# Side-chain replacements in a minibinder against a Brevundimonas DUF1579 protein

The target was a DUF1579 domain-containing protein from an unclassified Brevundimonas, possibly a single domain of it.

Target sequence: MTDGPGAIEPTDEHRWLARLVGDWTYVSGEGETRAEGTETVRMLGDIWAVAEGEGTMVGGRYLCAIGFNPATGRFVGQWIGDMMAHPWVYDGELSSDGRSLYLMSEGPAFDGSDRLQAYRDTYEIISDDERLQRGAYQDENGQWIDMYVAAYRRKRTA

Starting binder: MSEEVKKQIRKNAKKILEELEKGDEDPWEVVLRYGNHYIFMTLRNPNLSKEEAKEKLEKILEAVE

Modelled complex:
């Protein structure tokens, strides 16, 4: 039964986003270059995952909202941080096995030009308490080149 | 930029400089392996020479001292 405007029944994609909810620590790199951070994720209206985070990997504080629009069948979102004015606007989809979310965006090019180039963030669910997050840029041959991989672990409750 | 973030940038930059002195890898690959978001966005040149990379990393270290 369809409700009127302003009501939405969450889909499986919205429930997938709910798996991100919680308080997390994350690390990237190893040895002397190891970087750390924290992130808290909550749901807004059962249809948006809203993250607040900070750490030395990203270089500051940030907000991120990720949703799913049933009308288009696409994940959508935006990432903003206190270290740059460029908003990262997402368009995404799940992997065929449902374990990963791919979020496509555009940002400053790695060829020194003023053009924007393609980037992809990947969120991969490992377990209830563990996920991976990676970022990549697309080179001139169309290949995805990883910039980082961060391992997220759910914080223990007090 | 917080002092904690500056410390991280210094660690990454110094590690890259150390690895470049070994002299046997493509400089951009070293930057990708040991860098961070600030360094990536500042250097943004996959065709970096070893000398260009060293110069830019030294400027980064000056900027975050």
């Amino acid at each position: 039964m369809t409700d009127g405007p302003g009501a939405i029944e969450p889909t499986d994609e919205h429930r997938w986003l709910a798996r991100l909810v919680g308080d997390w620590t994350y690390v990237s790199g190893e040895g002397e270059t190891r970087a750390e951070g924290t992130e808290t994720v909550r749901m807004l209206g059962d249809i948006w995952a809203v993250a607040e985070g900070e750490g030395t990997m990203v270089g500051g504080r940030y907000l991120c909202a990720i949703g799913f629009n049933p009308a288009t069948g696409r994940f959508v979102g935006q990432w903003i941080g206190d270290m740059m004015a460029h908003p990262w606007v997402y368009d995404g989809e799940l992997s065929s096995d449902g374990r990963s979310l791919y979020l496509m965006s555009e940002g400053p090019a790695f060829d020194g030009s003023d053009r924007l180039q393609a980037y992809r963030d990947t969120y991969e669910i490992i377990s209830d308490d563990e996920r991976l997050q990676r970022g990549a840029y697309q080179d001139e041959n169309g290949q995805w080149i990883d910039m980082y991989v961060a391992a997220y672990r759910r914080k223990r409750t007090a | 930029m917080s002092e904690e973030v500056k410390k991280q940038i210094r660690k990454n930059a110094k590690k890259i400089l150390e690895e470049l002195e070994k002299g046997d890898e493509d400089p951009w690959e070293v930057v990708l392996r040991y860098g961070n978001h600030y360094i990536f966005m500042t250097l943004r040149n996959p065709n970096l020479s070893k000398e260009e990379a060293k110069e830019k990393l030294e400027k980064i270290l000056e900027a975050v001292e």

All structures and effects described here were model-based predictions, and none was tested by experiment.

## Mutant 1

With Asn12 to Gln and His37 to Met in the binder, the predicted result was a gain in binding over the starting design. In helix 1, Gln12 lay against the target's Thr33, as Asn12 had. In helix 3, His37 had touched the target's Val58, whereas Met37 reached its Met147. A flexible, nonpolar side chain may have suited that surface, although neither replacement was tested alone. The binder's Gln8 lost a hydrogen bond to the target's Thr56. This mutant became the parent for the next comparison.

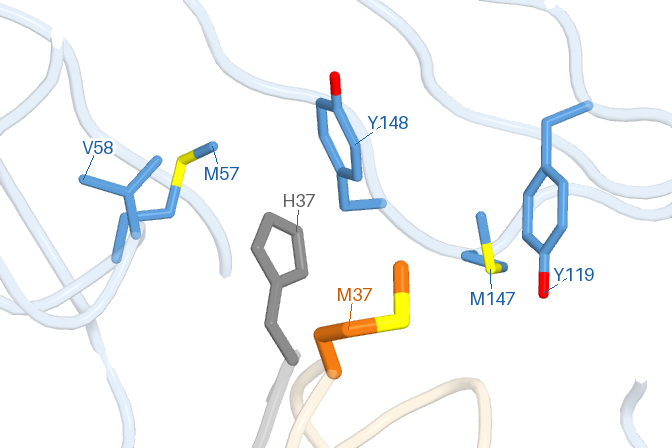
His37 to Met, with the old side chain in gray, the new one in orange, and target residues including Val58 and Met147 in blue. Dashes in these pictures mark polar contacts in a single prediction; a bond that most other predictions lack is treated as absent in the text.

## Mutant 2

For Asn36 to Gly, predicted binding got much worse. This binder loop residue had made no steady contact with the target, yet the mutant could not be placed reliably. Lost contacts therefore offered no explanation, though glycine may have loosened the loop leading into helix 3. The parent was kept.

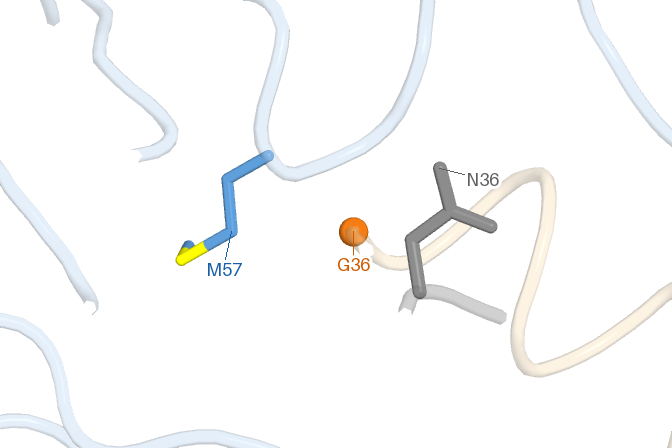
Asn36 to Gly, beside the target's Met57.

## Mutant 3

When Asn36 to Gly, Met41 to Phe and Asn45 to Tyr were applied together, predicted binding fell sharply. In the parent, Met41 had rested on the target's Pro108 and Phe110, and Asn45 had grazed Phe110. No dependable complex emerged. Since Gly36 had done similar damage alone, the result said little about the other replacements. None was retained.

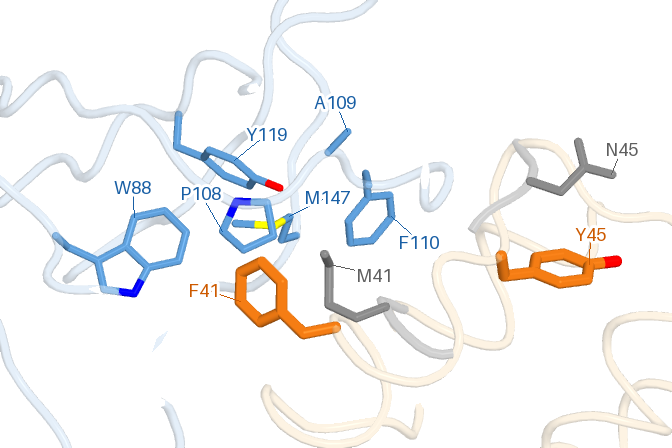
Met41 to Phe and Asn45 to Tyr, near the target's Trp88, Pro108 and Phe110.

## Mutant 4

Glu4 to Asp with Pro46 to Leu gave what was predicted to be a far weaker binder. Glu4, in helix 1, had only brushed the target's Thr56, while the loop residue Pro46 had sat against its Phe110. The mutant's position on the target was uncertain, and neither replacement could be singled out. The parent stood.

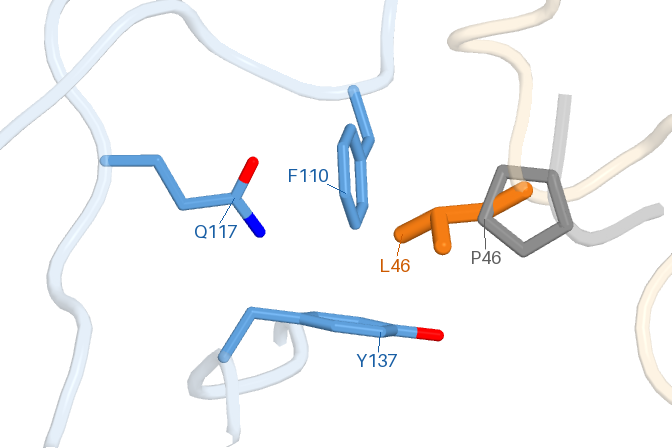
Pro46 to Leu, near the target's Phe110, Gln117 and Tyr137.

## Mutant 5

The combination of Met41 to Phe, Asn45 to Tyr and Pro46 to Ala showed a large gain in predicted binding. Phe41 kept the contacts of Met41 with the target's Pro108 and Phe110 and added Met84, Trp88, Tyr119 and Met147, a nonpolar cluster well suited to an aromatic ring. Tyr45 lay along the target's Asp111 and Gly112. Ala46 exchanged proline's packing on Phe110 for a backbone hydrogen bond with it; unlike proline, alanine has an amide hydrogen to donate.

Elsewhere, the binder's Gln12 and Asn36 gained hydrogen bonds to the target backbone at Thr33 and Thr56, respectively, and its Met37 shifted from the target's Met147 to Val58. Credit belonged to the replacements as a set, which became the new parent. The presence of Phe41 and Tyr45 here further implicated Gly36 in mutant 3.

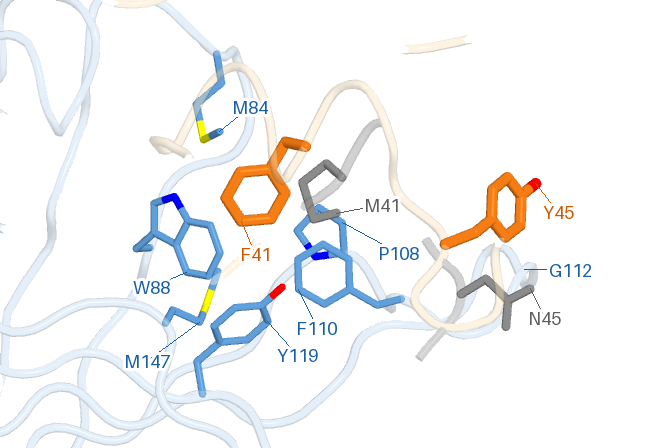
Met41 to Phe and Asn45 to Tyr, with the target's Met84, Trp88, Phe110, Gly112 and Tyr119.

## Mutant 6

With Glu4 to Pro, Gln8 to Asn and Tyr45 to His, modelled binding became much poorer. The parent's Gln8 had hydrogen-bonded to the target backbone at Thr33 and Arg34 and touched Ala35 and Thr56. Glu4 had also met Thr56, and Tyr45 had covered the target's Asp111 and Gly112. No credible binding arrangement remained. The shorter asparagine may have fallen short of its partners, or proline may have disturbed helix 1. The parent was unchanged.

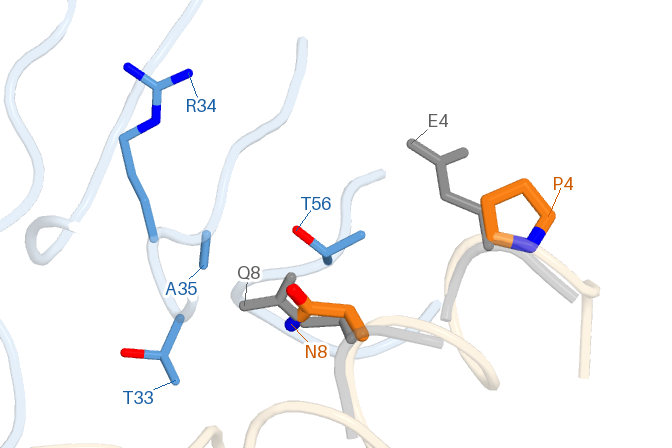
Gln8 to Asn and Glu4 to Pro, facing the target's Thr33, Arg34, Ala35 and Thr56.

## Mutant 7

When Phe40 to Tyr was introduced, predicted binding went down steeply. Phe40, in helix 3, had nestled against the target's Met57, Phe110 and Met147, and Tyr40 no longer met Met57. The binder's Leu32 and Phe41 also lost the target's Met147, and its Gln12 lost the hydrogen bond to Thr33. The added hydroxyl probably fitted poorly among these nonpolar side chains, so Phe40 stayed.

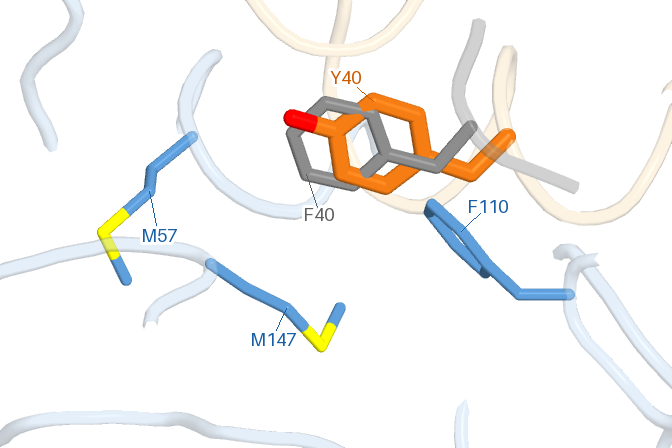
Phe40 to Tyr, among the target's Met57, Phe110 and Met147.

## Mutant 8

Tyr45 to Trp produced what was predicted to be a weaker binder. The larger ring lay on the same target residues, Asp111 and Gly112. The binder's Arg44 gained a backbone hydrogen bond with Gly112, but its Gln12 lost the bond to the target's Thr33. The extra bulk apparently found no new partner and may have shifted the binder. Tyr45 was retained.

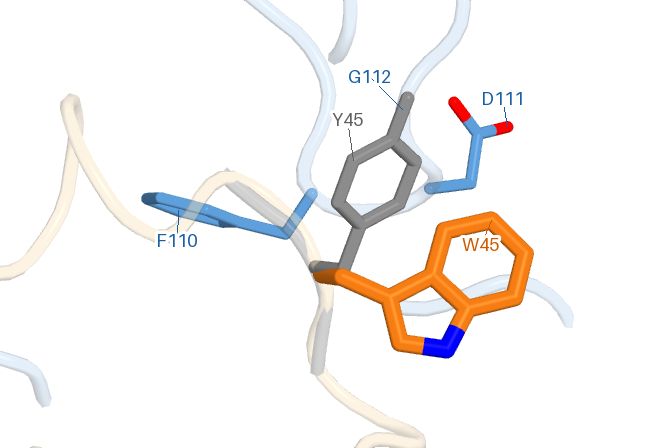
Tyr45 to Trp, beside the target's Phe110, Asp111 and Gly112.

## Mutant 9

For Gln8 to Ile, Tyr34 to Ser and Phe40 to Tyr, the computed result was a large loss of binding, with no trustworthy placement on the target. Isoleucine could not reproduce the side-chain hydrogen bonds of Gln8, and Tyr40 had already been unfavorable alone. Tyr34, in helix 2, had only skimmed the target's Thr33. The individual effects could not be separated, and the parent was kept.

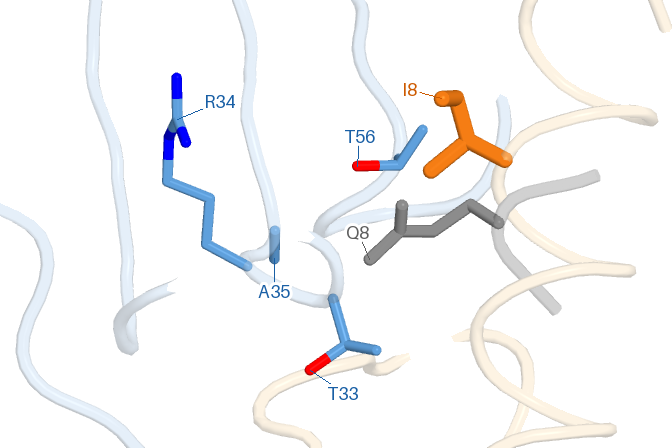
Gln8 to Ile, opposite the target's Thr33, Arg34, Ala35 and Thr56.

## Mutant 10

In the case of Lys11 to Ser, Leu32 to Ala and Phe41 to Leu, predicted binding worsened greatly. Lys11 had been marginal to the interface, but Leu32 had touched the target's Met147 and Phe41 had filled the cluster around its Trp88. The complex was left undefined, plausibly because smaller side chains provided too little nonpolar surface. The mutant was discarded.

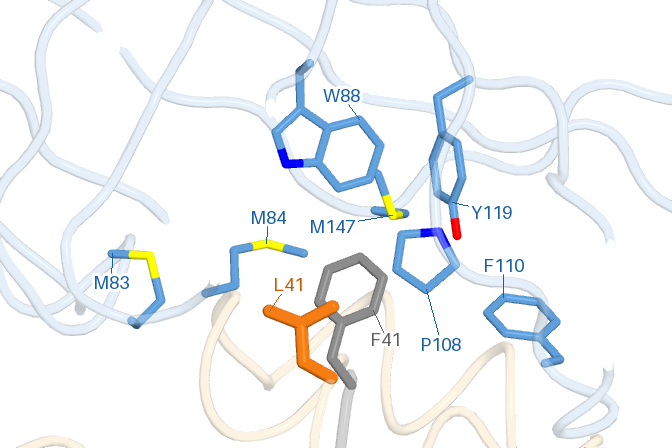
Phe41 to Leu, amid the target's Met84, Trp88, Pro108, Phe110 and Tyr119.

## Mutant 11

Once Met37 to Pro and Phe41 to Met were applied, predicted binding dropped heavily, and the binder found no reliable position. Met37 had touched the target's Val58 and Trp79 and formed a backbone hydrogen bond with its Met57. Proline, rigid and lacking an amide hydrogen, may have disrupted this arrangement. It was the likelier cause, since earlier designs had accommodated Met41. The parent remained in place.

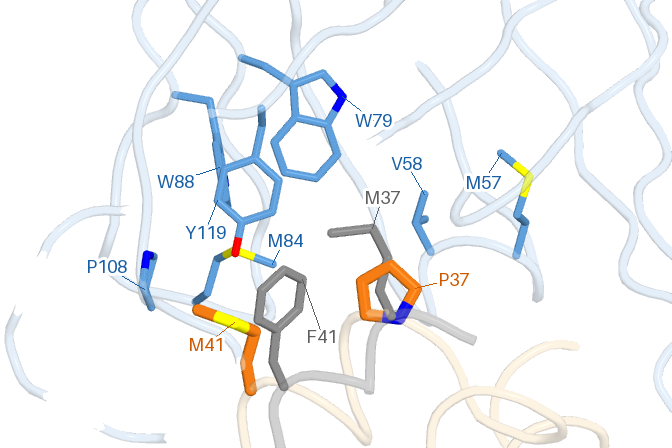
Phe41 to Met and Met37 to Pro, with the target's Met57, Val58, Trp79 and Trp88.

## Mutant 12

Val5 to Arg with Leu32 to Met yielded a poorer binder in the predictions. Arg5 kept valine's contact with the target's Gly59 and added a salt bridge to its Asp82, while Met32 stayed on its Met147. The binder's Met37 and Arg44 also gained contacts. However, Gln8 lost its hydrogen bonds to the target's Thr33 and Arg34, and Glu4 left Thr56. These losses along helix 1 seemed to outweigh the additions, and neither replacement was kept.

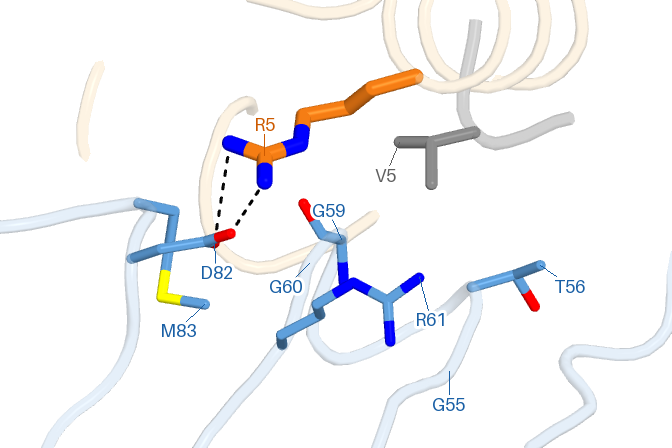
Val5 to Arg, near the target's Gly59 and Asp82.

## Mutant 13

The mutant carrying Lys15 to Arg, Met37 to Gln and Ala46 to Val showed a large predicted loss of binding. The original residues had engaged the target at Thr33, around Met57 and at Phe110, respectively, and the mutant had no well-defined binding mode. Polar glutamine may have suited the nonpolar surroundings of position 37 poorly, although the other replacements could have contributed. The parent was retained.

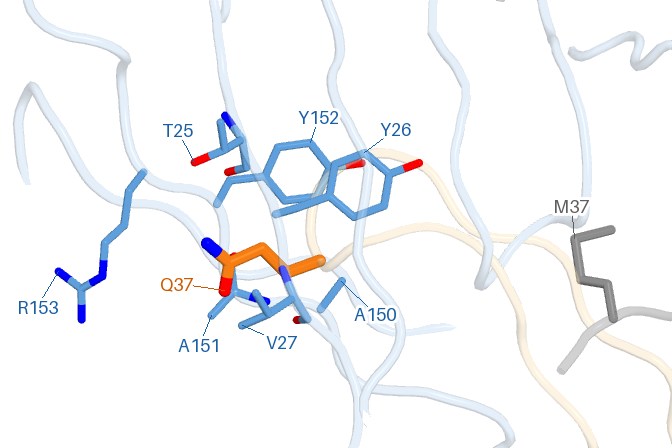
Met37 to Gln, with the mutant laid onto the parent's pose and the target's Tyr26, Val27 and Tyr152 among the residues drawn.

## Mutant 14

For Arg44 to Met, computed binding got far worse, and no convincing complex was obtained. This binder loop residue had leaned on the target's Pro108 and, in the starting design, had hydrogen-bonded to the backbone of its Ala109. Methionine offered a long nonpolar chain but no charged, hydrogen-donating tip, which may have been what this site needed. Arg44 stayed.

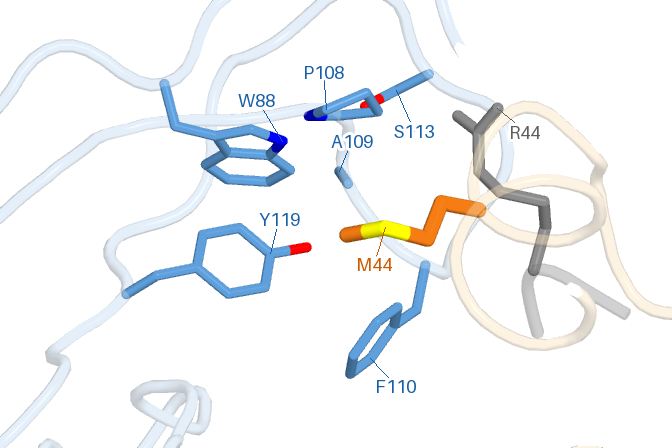
Arg44 to Met, near the target's Pro108, Ala109 and Phe110.

## Mutant 15

When Lys11 to Leu was applied, predicted binding went up. Both side chains made only glancing contact with the target's Glu32 and Thr33, so local contacts did not explain the gain. Farther away, the binder's Met37 picked up the target's Met57, Met147 and Tyr148, while its Phe41 lost Met147. Leucine may have steadied helix 1 and thereby adjusted the fit. This mutant became the parent.

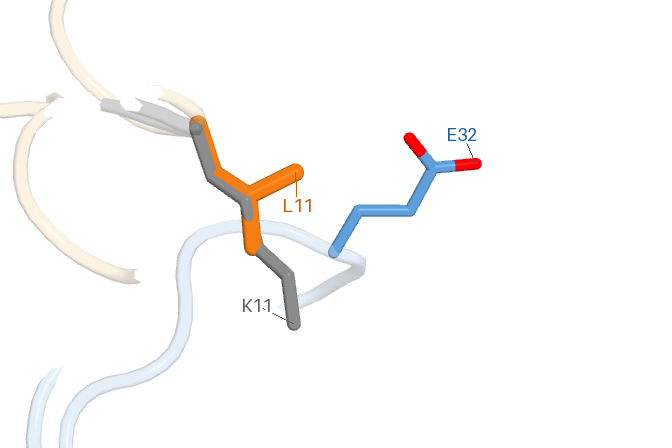
Lys11 to Leu, beside the target's Glu32.

## Mutant 16

Lys15 to Arg with Asn36 to Arg gave a binder expected to be much weaker. Arg15 remained on the target's Thr33. Asn36 had bonded to the target backbone at Thr56 and touched Met57, whereas the longer Arg36 bonded to the backbone at Ser28 and touched Ala35.

The binder's Arg44 gained a hydrogen bond to the target's Ser113, but its Gln8, Gln12 and Met37 each lost a contact. Together with mutant 2, this suggested a preference for asparagine at position 36, though Arg15 could not be cleared. The parent was kept.

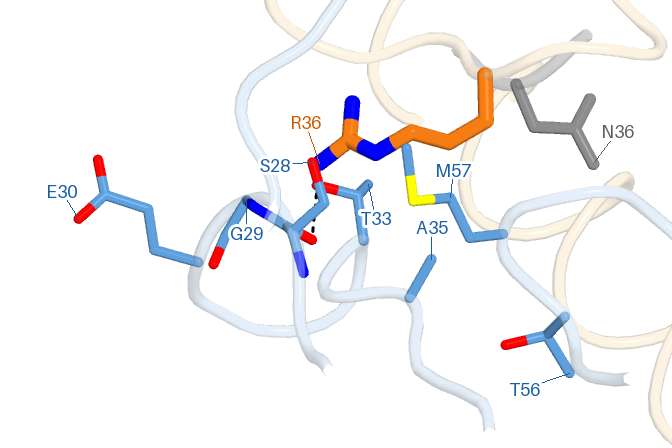
Asn36 to Arg, with the target's Ser28, Ala35, Thr56 and Met57.

## Mutant 17

With Val5 to Ala, Phe41 to Ile and Tyr45 to Ala, the predicted result was a large loss of binding. Ala5 still touched the target's Gly59, but Ile41 no longer reached its Pro108 or Tyr119. Ala45 gave up the target's Asp111 and Gly112 for a backbone hydrogen bond with Phe110, and the binder's Met37 and Phe40 both lost the target's Met57. New contacts, including a salt bridge from the binder's Lys15 to the target's Glu32, apparently could not offset the reduced packing. The parent stood.

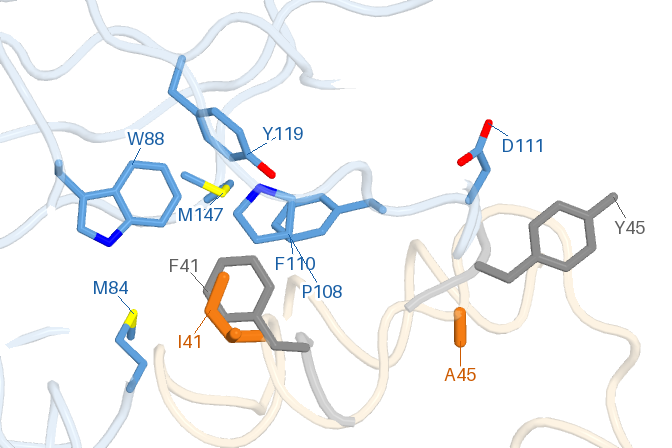
Phe41 to Ile and Tyr45 to Ala, near the target's Trp88, Pro108, Phe110, Asp111 and Tyr119.

## The final design

Mutant 15 was the best design overall, with a confidently modelled interface and much stronger predicted binding than the start. It carried Leu11, Gln12, Met37, Phe41, Tyr45 and Ala46.

Final binder: MSEEVKKQIRLQAKKILEELEKGDEDPWEVVLRYGNMYIFFTLRYANLSKEEAKEKLEKILEAVE

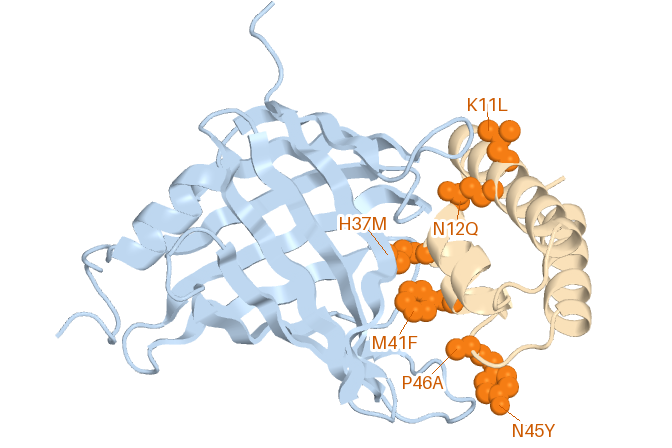
The final complex, with the target in pale blue, the binder in pale orange and the side chains that differed from the start as orange spheres.

## What the target required

The predictions favored a nonpolar core on the binder's helix 3. Flexible Met37 lay against the target's Met57, Val58, Met147 and Tyr148, Phe40 against Met57, Phe110 and Met147, and aromatic Phe41 in the cluster around Trp88. In the following loop, they favored Arg44, Tyr45 and a small Ala46 along the target's Pro108 to Gly112. The binder's Trp28, never varied, also covered the target's Phe110 and hydrogen-bonded to its Tyr137.

Beside this core, the favored designs used the binder's amide side chains Gln8, Gln12 and Asn36 to hydrogen-bond with the target backbone at Thr33, Arg34 and Thr56. Leucine was preferred to lysine at binder position 11, despite little direct contact.

The clearest replacements to avoid, each tested alone, were Asn36 to Gly, Phe40 to Tyr, Arg44 to Met and, less severely, Tyr45 to Trp. On evidence from combined mutants only, the predictions also disfavored replacing Gln8, shrinking Phe41, placing arginine at position 36, or placing proline or glutamine at position 37. New salt bridges did not rescue mutants that gave up established packing or backbone hydrogen bonds.